The target was a GntR family transcriptional regulator from Bacillota.

Target sequence: MFTIDVMSRVPVYEQLIKQVEDQVLKGIMKEGDKMPSVRSLSMELSTNPNTIQKAYMELDRRGILVSVPGKGSFISAEALKIVGNQSKEKLSDLKEIVRKLAYAGVSKSEITDMIEEVYKRI

Starting nanobody, numbered sequentially along the chain: EVQLQASGGGLVQAGGSLRLSCAASGRTSSIFVMAWFRQAPGKEREFVTAITRRAGTTSYTDSVKGRFTISRDNAKNTVYLEMNSLKPEDTAVYYCATTTKIVLTMNPRPEQFEYWGQGTQVTVSS

In silico complex, binder last:
Amino acid sequence: MFTIDVMSRVPVYEQLIKQVEDQVLKGIMKEGDKMPSVRSLSMELSTNPNTIQKAYMELDRRGILVSVPGKGSFISAEALKIVGNQSKEKLSDLKEIVRKLAYAGVSKSEITDMIEEVYKRI
Amino acid sequence: EVQLQASGGGLVQAGGSLRLSCAASGRTSSIFVMAWFRQAPGKEREFVTAITRRAGTTSYTDSVKGRFTISRDNAKNTVYLEMNSLKPEDTAVYYCATTTKIVLTMNPRPEQFEYWGQGTQVTVSS
Repeated sequence: MFTIDVMSRVPVYEQLIKQVEDQVLKGIMKEGDKMPSVRSLSMELSTNPNTIQKAYMELDRRGILVSVPGKGSFISAEALKIVGNQSKEKLSDLKEIVRKLAYAGVSKSEITDMIEEVYKRI
Repeated sequence: EVQLQASGGGLVQAGGSLRLSCAASGRTSSIFVMAWFRQAPGKEREFVTAITRRAGTTSYTDSVKGRFTISRDNAKNTVYLEMNSLKPEDTAVYYCATTTKIVLTMNPRPEQFEYWGQGTQVTVSS
């Protein structure tokens, strides 16, 4: 479970987006789950309603949320697929990072040791 | 750490009323939401109702809307569940639960809650 850190350099609206995406990926939030209203969540987090609205609109634009007039915002049927595809694109980014590290002289064994360390902490 | 103590269960005839309470102790200042779940024999634990600490926003599962009312006393770190027009299908062990983490849905699931009381039995006879 994730909290919003107002002291973080990451904007609150981005933190909220990442929290929703992570909870969808982990199966904590599922298709058809209703989001709190913008006003209600704004009061709970002591955050400008415009910030909450911006996060909801971006999630809607990505297809992760669906807005139903008069009823609110809900996790879409496509949410898990969309968030999963975003994670696969990170593998492509990782390949490019590894390629650049290799050109800079970082050995394969150094990278492999780092990967092993990360997986041990899961 | 937060400790929860639920009480107020019992046996009642259909159509009757009960009032449950759940007192929180320990590190209660960071509580985001307090909720009631229930578990009937042979069934999974299901959401009943919740109330948030700051805004007092309430949510209810559909089967209890209009019959159950959640409320709280912040000075005592206690929530109450008024159960009216009770039906035999309301028979279950009722658990209070809480978390300090943000809950982003109006229909929360048990895995979103960090701390649980031991429960109190509610039995509704026909």

All structures and binding effects described here are model predictions, and experiments might show something different.

With glutamate in place of Arg109, in the nanobody's CDR3, predicted affinity decreased. The arginine had formed a salt bridge with the target's Asp33 and a hydrogen bond to the backbone of Ile28, while lying against the like-charged Lys30. Glutamate might suit that lysine, but it can neither pair with Asp33 nor donate the hydrogen bond. The variant could not be placed reliably, and the starting design remained the reference.

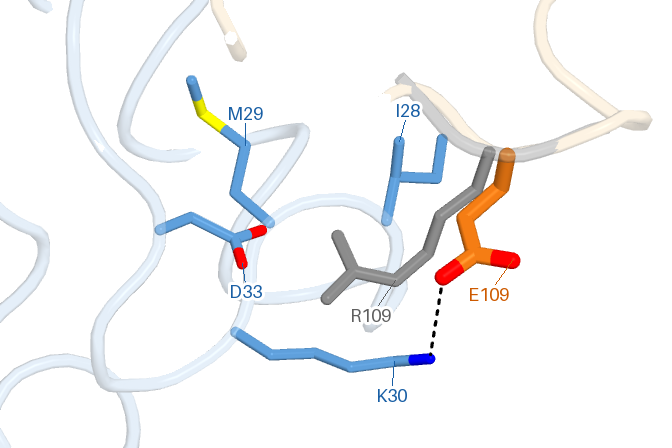
Glutamate in place of Arg109 near the target's Ile28, Lys30 and Asp33, with the old side chain gray, the new one orange and target residues blue. Here and below, any dashes link polar atoms that lie close in one sampled model; the text goes by what most predictions agree on, which may be fewer bonds.

Lysine in place of Thr105, also in CDR3, was predicted to be very harmful. The threonine had hydrogen-bonded to the backbone of the target's Lys34. No dependable binding arrangement emerged for the variant, but a long, charged side chain plausibly fitted poorly where a compact one had approached the target's main chain.

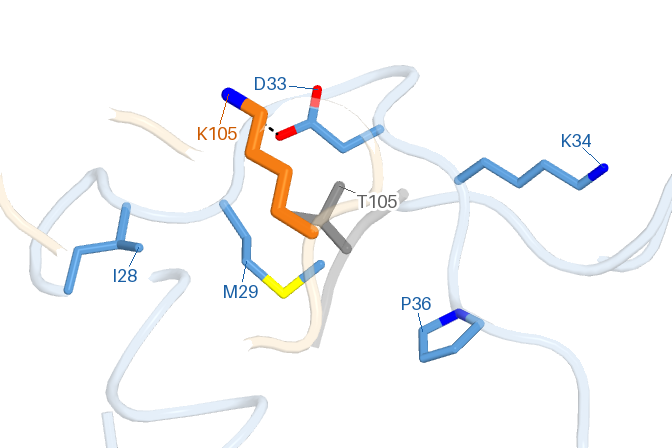
Lysine in place of Thr105, with the target's Met29, Asp33 and Lys34.

Isoleucine in place of Thr52 in CDR2, together with serine in place of Leu104 in CDR3, sharply decreased predicted affinity. Thr52 had hydrogen-bonded to the target's Glu44, and Leu104 had nestled among the target's Leu16, Gln19, Met29 and Leu41. Isoleucine has no hydroxyl, and serine is too small and polar to fill a largely hydrophobic pocket. The variant's position was uncertain, and either replacement could have been responsible.

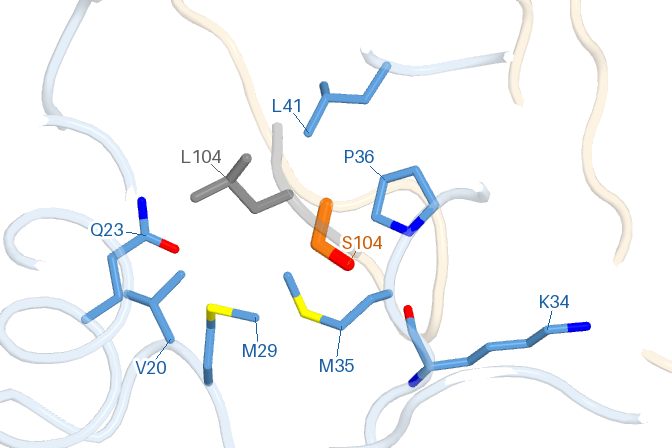
Serine in place of Leu104, laid onto the reference pose near the target's Val20, Met29 and Leu41.

Predicted affinity increased with glutamine in place of Lys101 in CDR3. The lysine had only grazed the target's Phe2, whereas glutamine rested against Met1 and Phe2 and hydrogen-bonded to the Phe2 backbone. Its neutral amide probably suited the exposed main chain at the target's N-terminus. The binder's Thr105 also gained contact with the target's Asp33. This variant became the reference, carrying Gln101 forward.

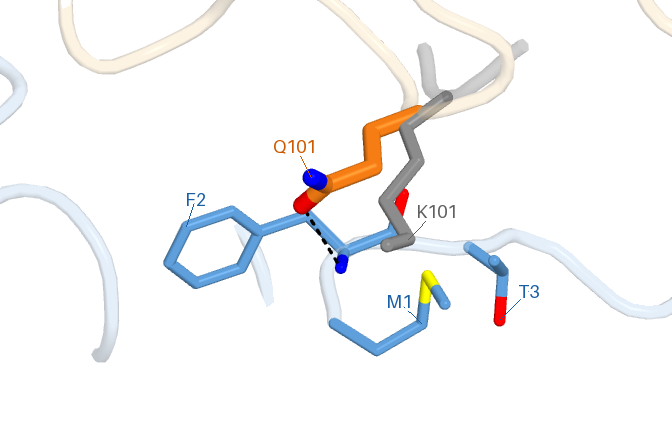
Glutamine in place of Lys101, beside the target's Met1, Phe2 and Thr3.

Glutamine in place of Arg109 brought a large decrease in predicted affinity, and the model could not settle on a complex. Glutamine can donate hydrogen bonds, but it is shorter and uncharged. Since both acidic and neutral replacements had fared poorly, the site probably depended on arginine's reach and positive charge to engage the target's Asp33 and Ile28 together.

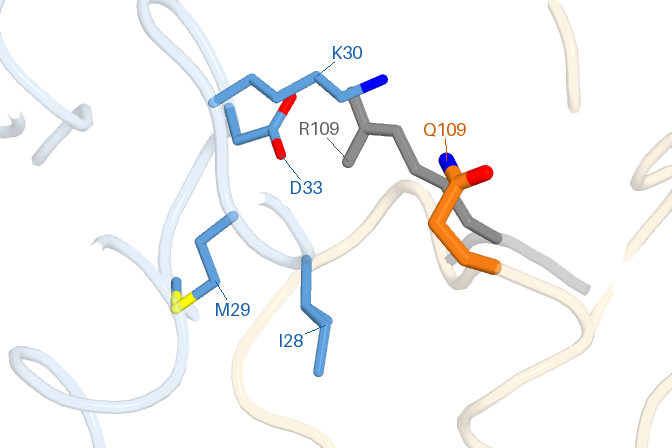
Glutamine in place of Arg109, with the target's Ile28, Lys30 and Asp33.

A variant with alanine in place of Thr57 in CDR2 and tyrosine in place of Val103 in CDR3 had much lower predicted affinity. Alanine kept little of the threonine's contact with the target's Ser40. Valine had merely brushed the target's Pro36, and tyrosine, for all its size, only skimmed Pro36 and Leu41. New contacts appeared elsewhere, including a hydrogen bond from the binder's Ile102 backbone to the target's Gln23, but Gln101 lost its hold on Met1 and Phe2. That loss may have mattered, though it could not be traced to either replacement alone.

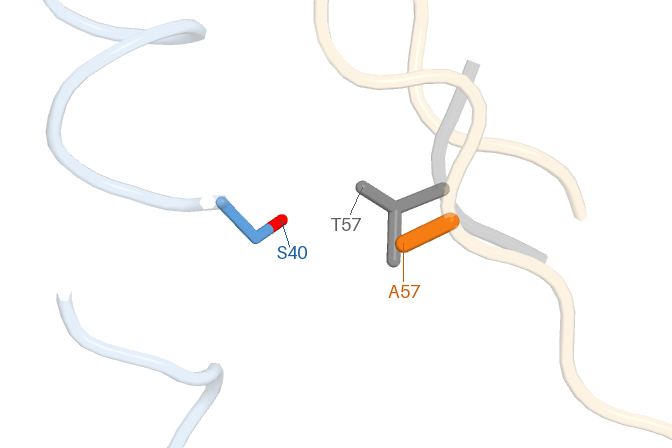
Alanine in place of Thr57, next to the target's Ser40.

Tyrosine in place of Gln101 was predicted to be strongly harmful. The nanobody shifted, and the ring lay against the target's Gln23 and Ile28 instead of Met1 and Phe2. The binder's Ile102 lost its backbone hydrogen bond with Phe2 and its contacts with Thr3 and Ile4. Fresh contacts, such as Ile102 with the target's Met29, apparently did not compensate for loosening the grip on the N-terminal segment.

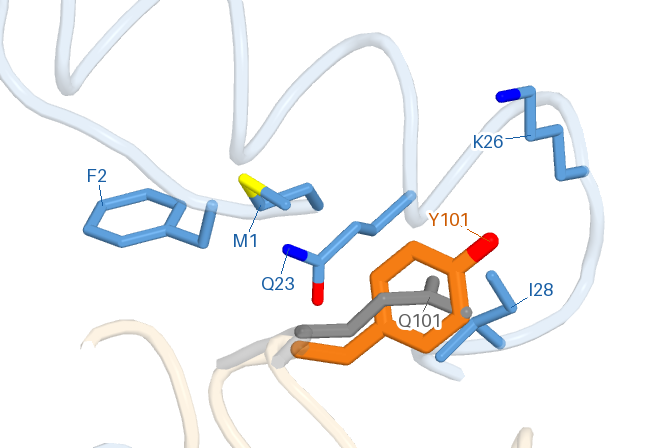
Tyrosine in place of Gln101, with the old binder laid onto the new pose near the target's Met1, Phe2, Gln23 and Ile28.

Predicted affinity fell steeply with tyrosine in place of both Arg54 in CDR2 and Arg109 in CDR3. Arg54 had lain against the target's Glu44 and hydrogen-bonded to it and to Ser46, while Arg109 had held the Asp33 salt bridge. The variant, which had no trustworthy placement, lacked both positive charges near these acidic residues. Because Arg109 was already sensitive on its own, the result said little about position 54.

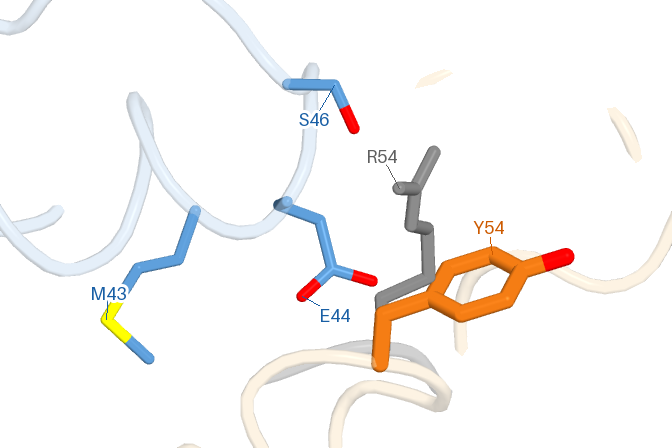
Tyrosine in place of Arg54, laid onto the reference pose by the target's Met43, Glu44 and Ser46.

Glycine in place of Ala55 in CDR2, combined with alanine in place of Met106 in CDR3, was predicted to do considerable harm. Ala55 had touched the target's Met43 and made a backbone hydrogen bond to Glu44. Met106 had paired its backbone with the target's Lys34 and stretched along Lys34, Met35 and Pro36. Both replacements removed nonpolar surface, and glycine may also have loosened its loop. The modelled complex was too uncertain to separate these effects.

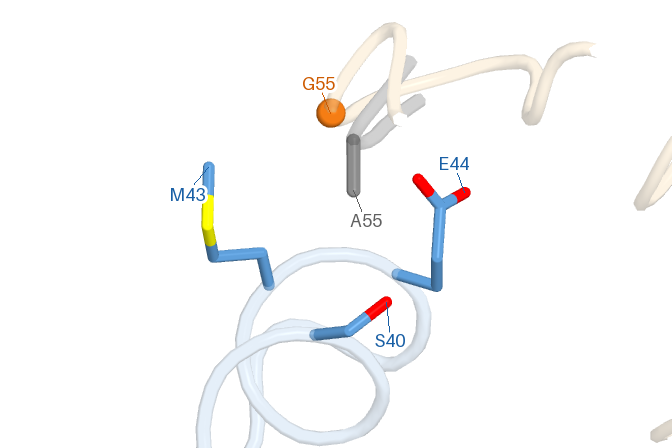
Glycine in place of Ala55, with the target's Ser40, Met43 and Glu44.

With phenylalanine in place of Leu104, predicted affinity decreased greatly. Leucine had fitted among the target's Leu16, Gln19, Met29 and Leu41, but the ring met only Pro36. The binder's Gln101 and Ile102 both lost their hydrogen bonds to Phe2, although Arg54 and Gln112 gained bonds to the target's backbone. The pocket seemed to require a particular shape as well as hydrophobicity, and a displaced ring may have pulled its neighbors out of register.

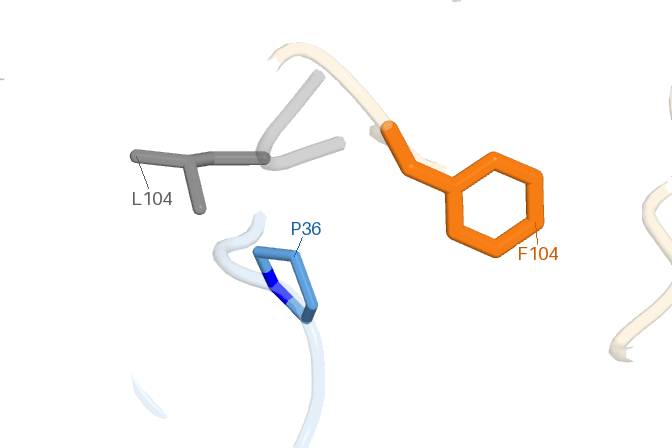
Phenylalanine in place of Leu104, with the old binder laid onto the new pose near the target's Pro36.

Arginine in place of Thr52, together with leucine in place of Ile102 in CDR3, increased predicted affinity. Arginine exchanged the threonine's hydrogen bond to the target's Glu44 for a salt bridge and also reached Pro36. Leucine kept the backbone pairing with the target's Phe2 and the contact with Ile4, while trading Thr3 for contacts with Phe2 and Gln19. The binder's Leu104 now touched the target's Val20 too, although Arg54 and Ala55 lost backbone hydrogen bonds to Glu44. Better charge pairing and a closer nonpolar fit were both plausible causes. Both replacements were carried into the new reference.

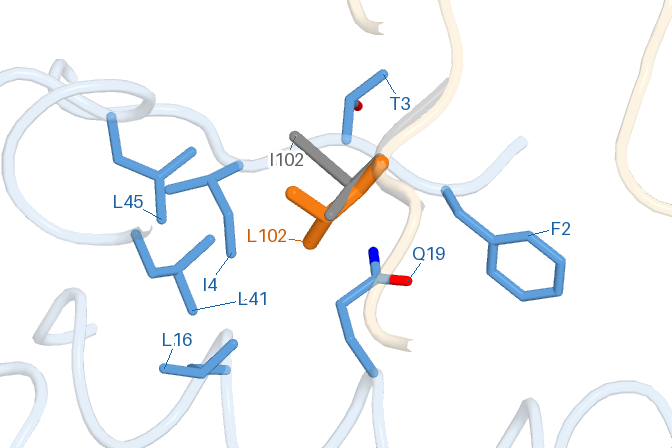
Leucine in place of Ile102, among the target's Phe2, Thr3, Ile4 and Gln19.

Tyrosine in place of Phe32 in CDR1, paired with isoleucine in place of Thr105, was predicted to be very harmful. Phe32 had leaned on the target's Glu44, and Thr105 now lay against Met29 and Asp33. The variant gave no credible arrangement to inspect. Tyrosine's hydroxyl may have lacked room, or isoleucine may have been too bulky and nonpolar beside the aspartate.

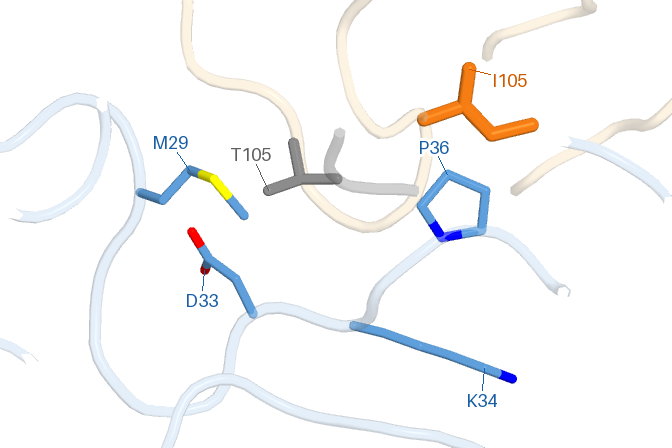
Isoleucine in place of Thr105, laid onto the reference pose by the target's Met29, Asp33 and Lys34.

A large decrease in predicted affinity followed isoleucine in place of Leu102 and phenylalanine in place of Leu104. The leucines had covered adjoining parts of the target, from Phe2 and Ile4 to Leu16, Val20, Met29 and Leu41, and without them the binding position was unresolved. Phenylalanine was the likelier cause, having been harmful alone, whereas earlier references had accommodated isoleucine at 102.

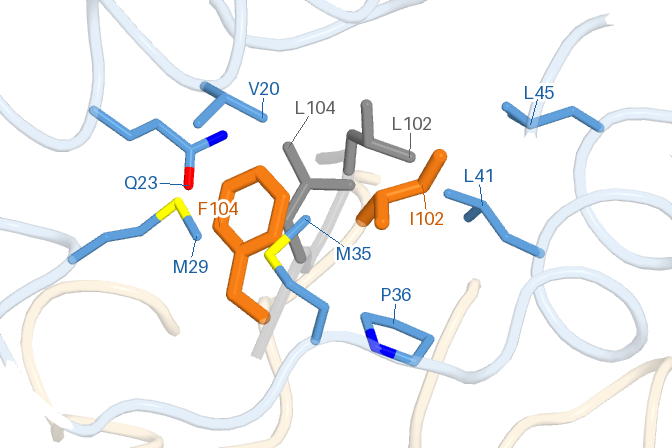
Phenylalanine in place of Leu104 and isoleucine in place of Leu102, laid onto the reference pose near the target's Val20, Met29, Leu41 and Leu45.

Lysine in place of Phe32 lowered predicted affinity substantially. The ring had rested on the target's Glu44, so a positive charge might have looked attractive, but the model found no convincing way to dock the variant. Phenylalanine may have supplied a flat surface, or support for the neighboring loops, that a flexible lysine could not.

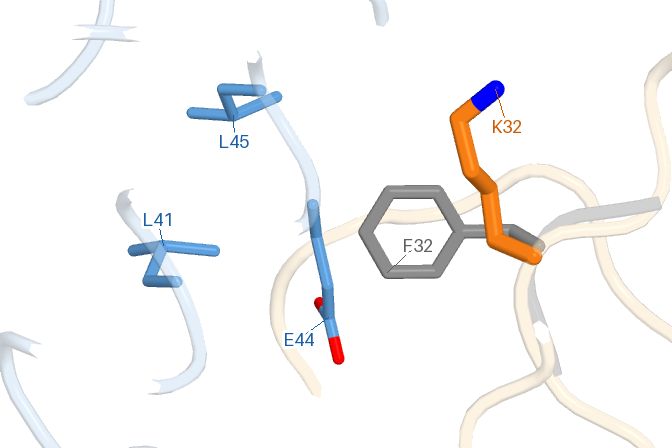
Lysine in place of Phe32, laid onto the reference pose by the target's Leu41, Glu44 and Leu45.

Tryptophan in place of Ala55 was predicted to be highly harmful. The alanine had sat against Ser40 and Met43 on a target helix. With no reliable structure for the variant, crowding was only an inference, but an indole ring would need far more space than a methyl group.

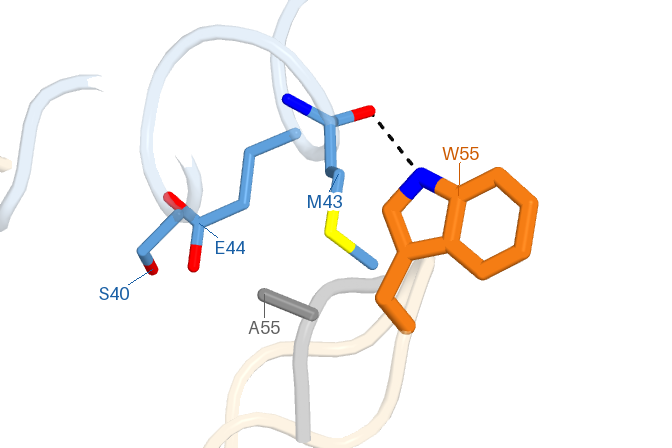
Tryptophan in place of Ala55, with the target's Ser40, Met43 and Glu44.

Tryptophan in place of Arg53 in CDR2 was predicted to be helpful, and this variant became the reference. Neither side chain made lasting contact with the target, so the contacts did not explain the gain. An indirect effect on the loop's shape was possible.

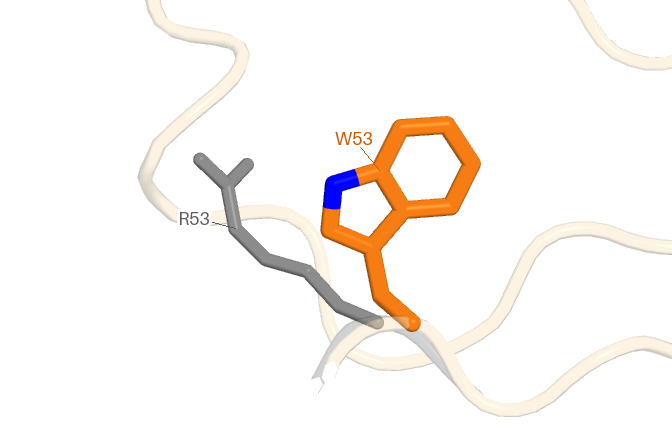
Tryptophan in place of Arg53, with no target residue close enough to be drawn.

That variant, carrying Arg52, Trp53, Gln101 and Leu102, was the best overall. Its predicted affinity was much higher than that of the starting design, and its interface was modelled with confidence.

Final sequence: EVQLQASGGGLVQAGGSLRLSCAASGRTSSIFVMAWFRQAPGKEREFVTAIRWRAGTTSYTDSVKGRFTISRDNAKNTVYLEMNSLKPEDTAVYYCATTTQLVLTMNPRPEQFEYWGQGTQVTVSS

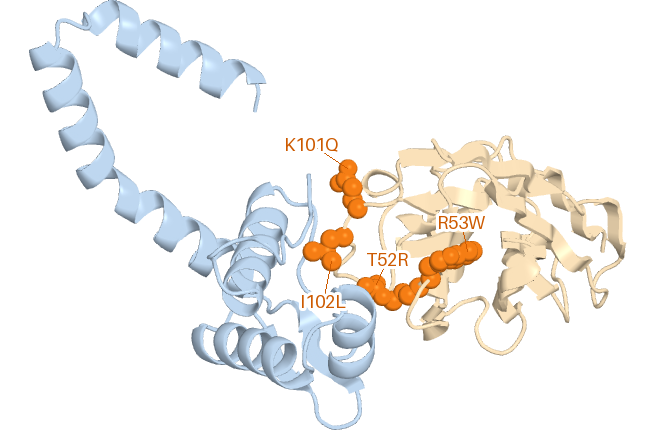
The whole final complex, with the target pale blue, the binder pale orange and the side chains that differ from the start as orange spheres.

Taken together, the predictions favored a binder whose CDR3 filled the target's hydrophobic pocket and engaged the loops around it. Leucine at 104 suited the pocket of Leu16, Val20, Met29 and Leu41. Glutamine at 101 and leucine at 102 held the target's N-terminal segment, the latter through backbone pairing with Phe2. Compact, polar Thr105 and extended Met106 followed the stretch from Asp33 to Pro36, and arginine at 109 linked Asp33 with the Ile28 backbone. At the helix bearing Glu44, the favored arrangement had arginine at 52 for a salt bridge, phenylalanine at 32 and a small residue at 55, with Arg54 and Thr57 adding hydrogen bonds. Tryptophan at 53 was favored without an evident contact. The support for positions 52, 54, 57, 102 and 106 was less direct, since they were changed only in pairs.

The predictions argued against aromatic bulk at 55, 101 or 104, lysine at 32 or 105, and giving up Arg109. They also disfavored variants that loosened the binder's hold on the target's Phe2, even when new contacts formed elsewhere.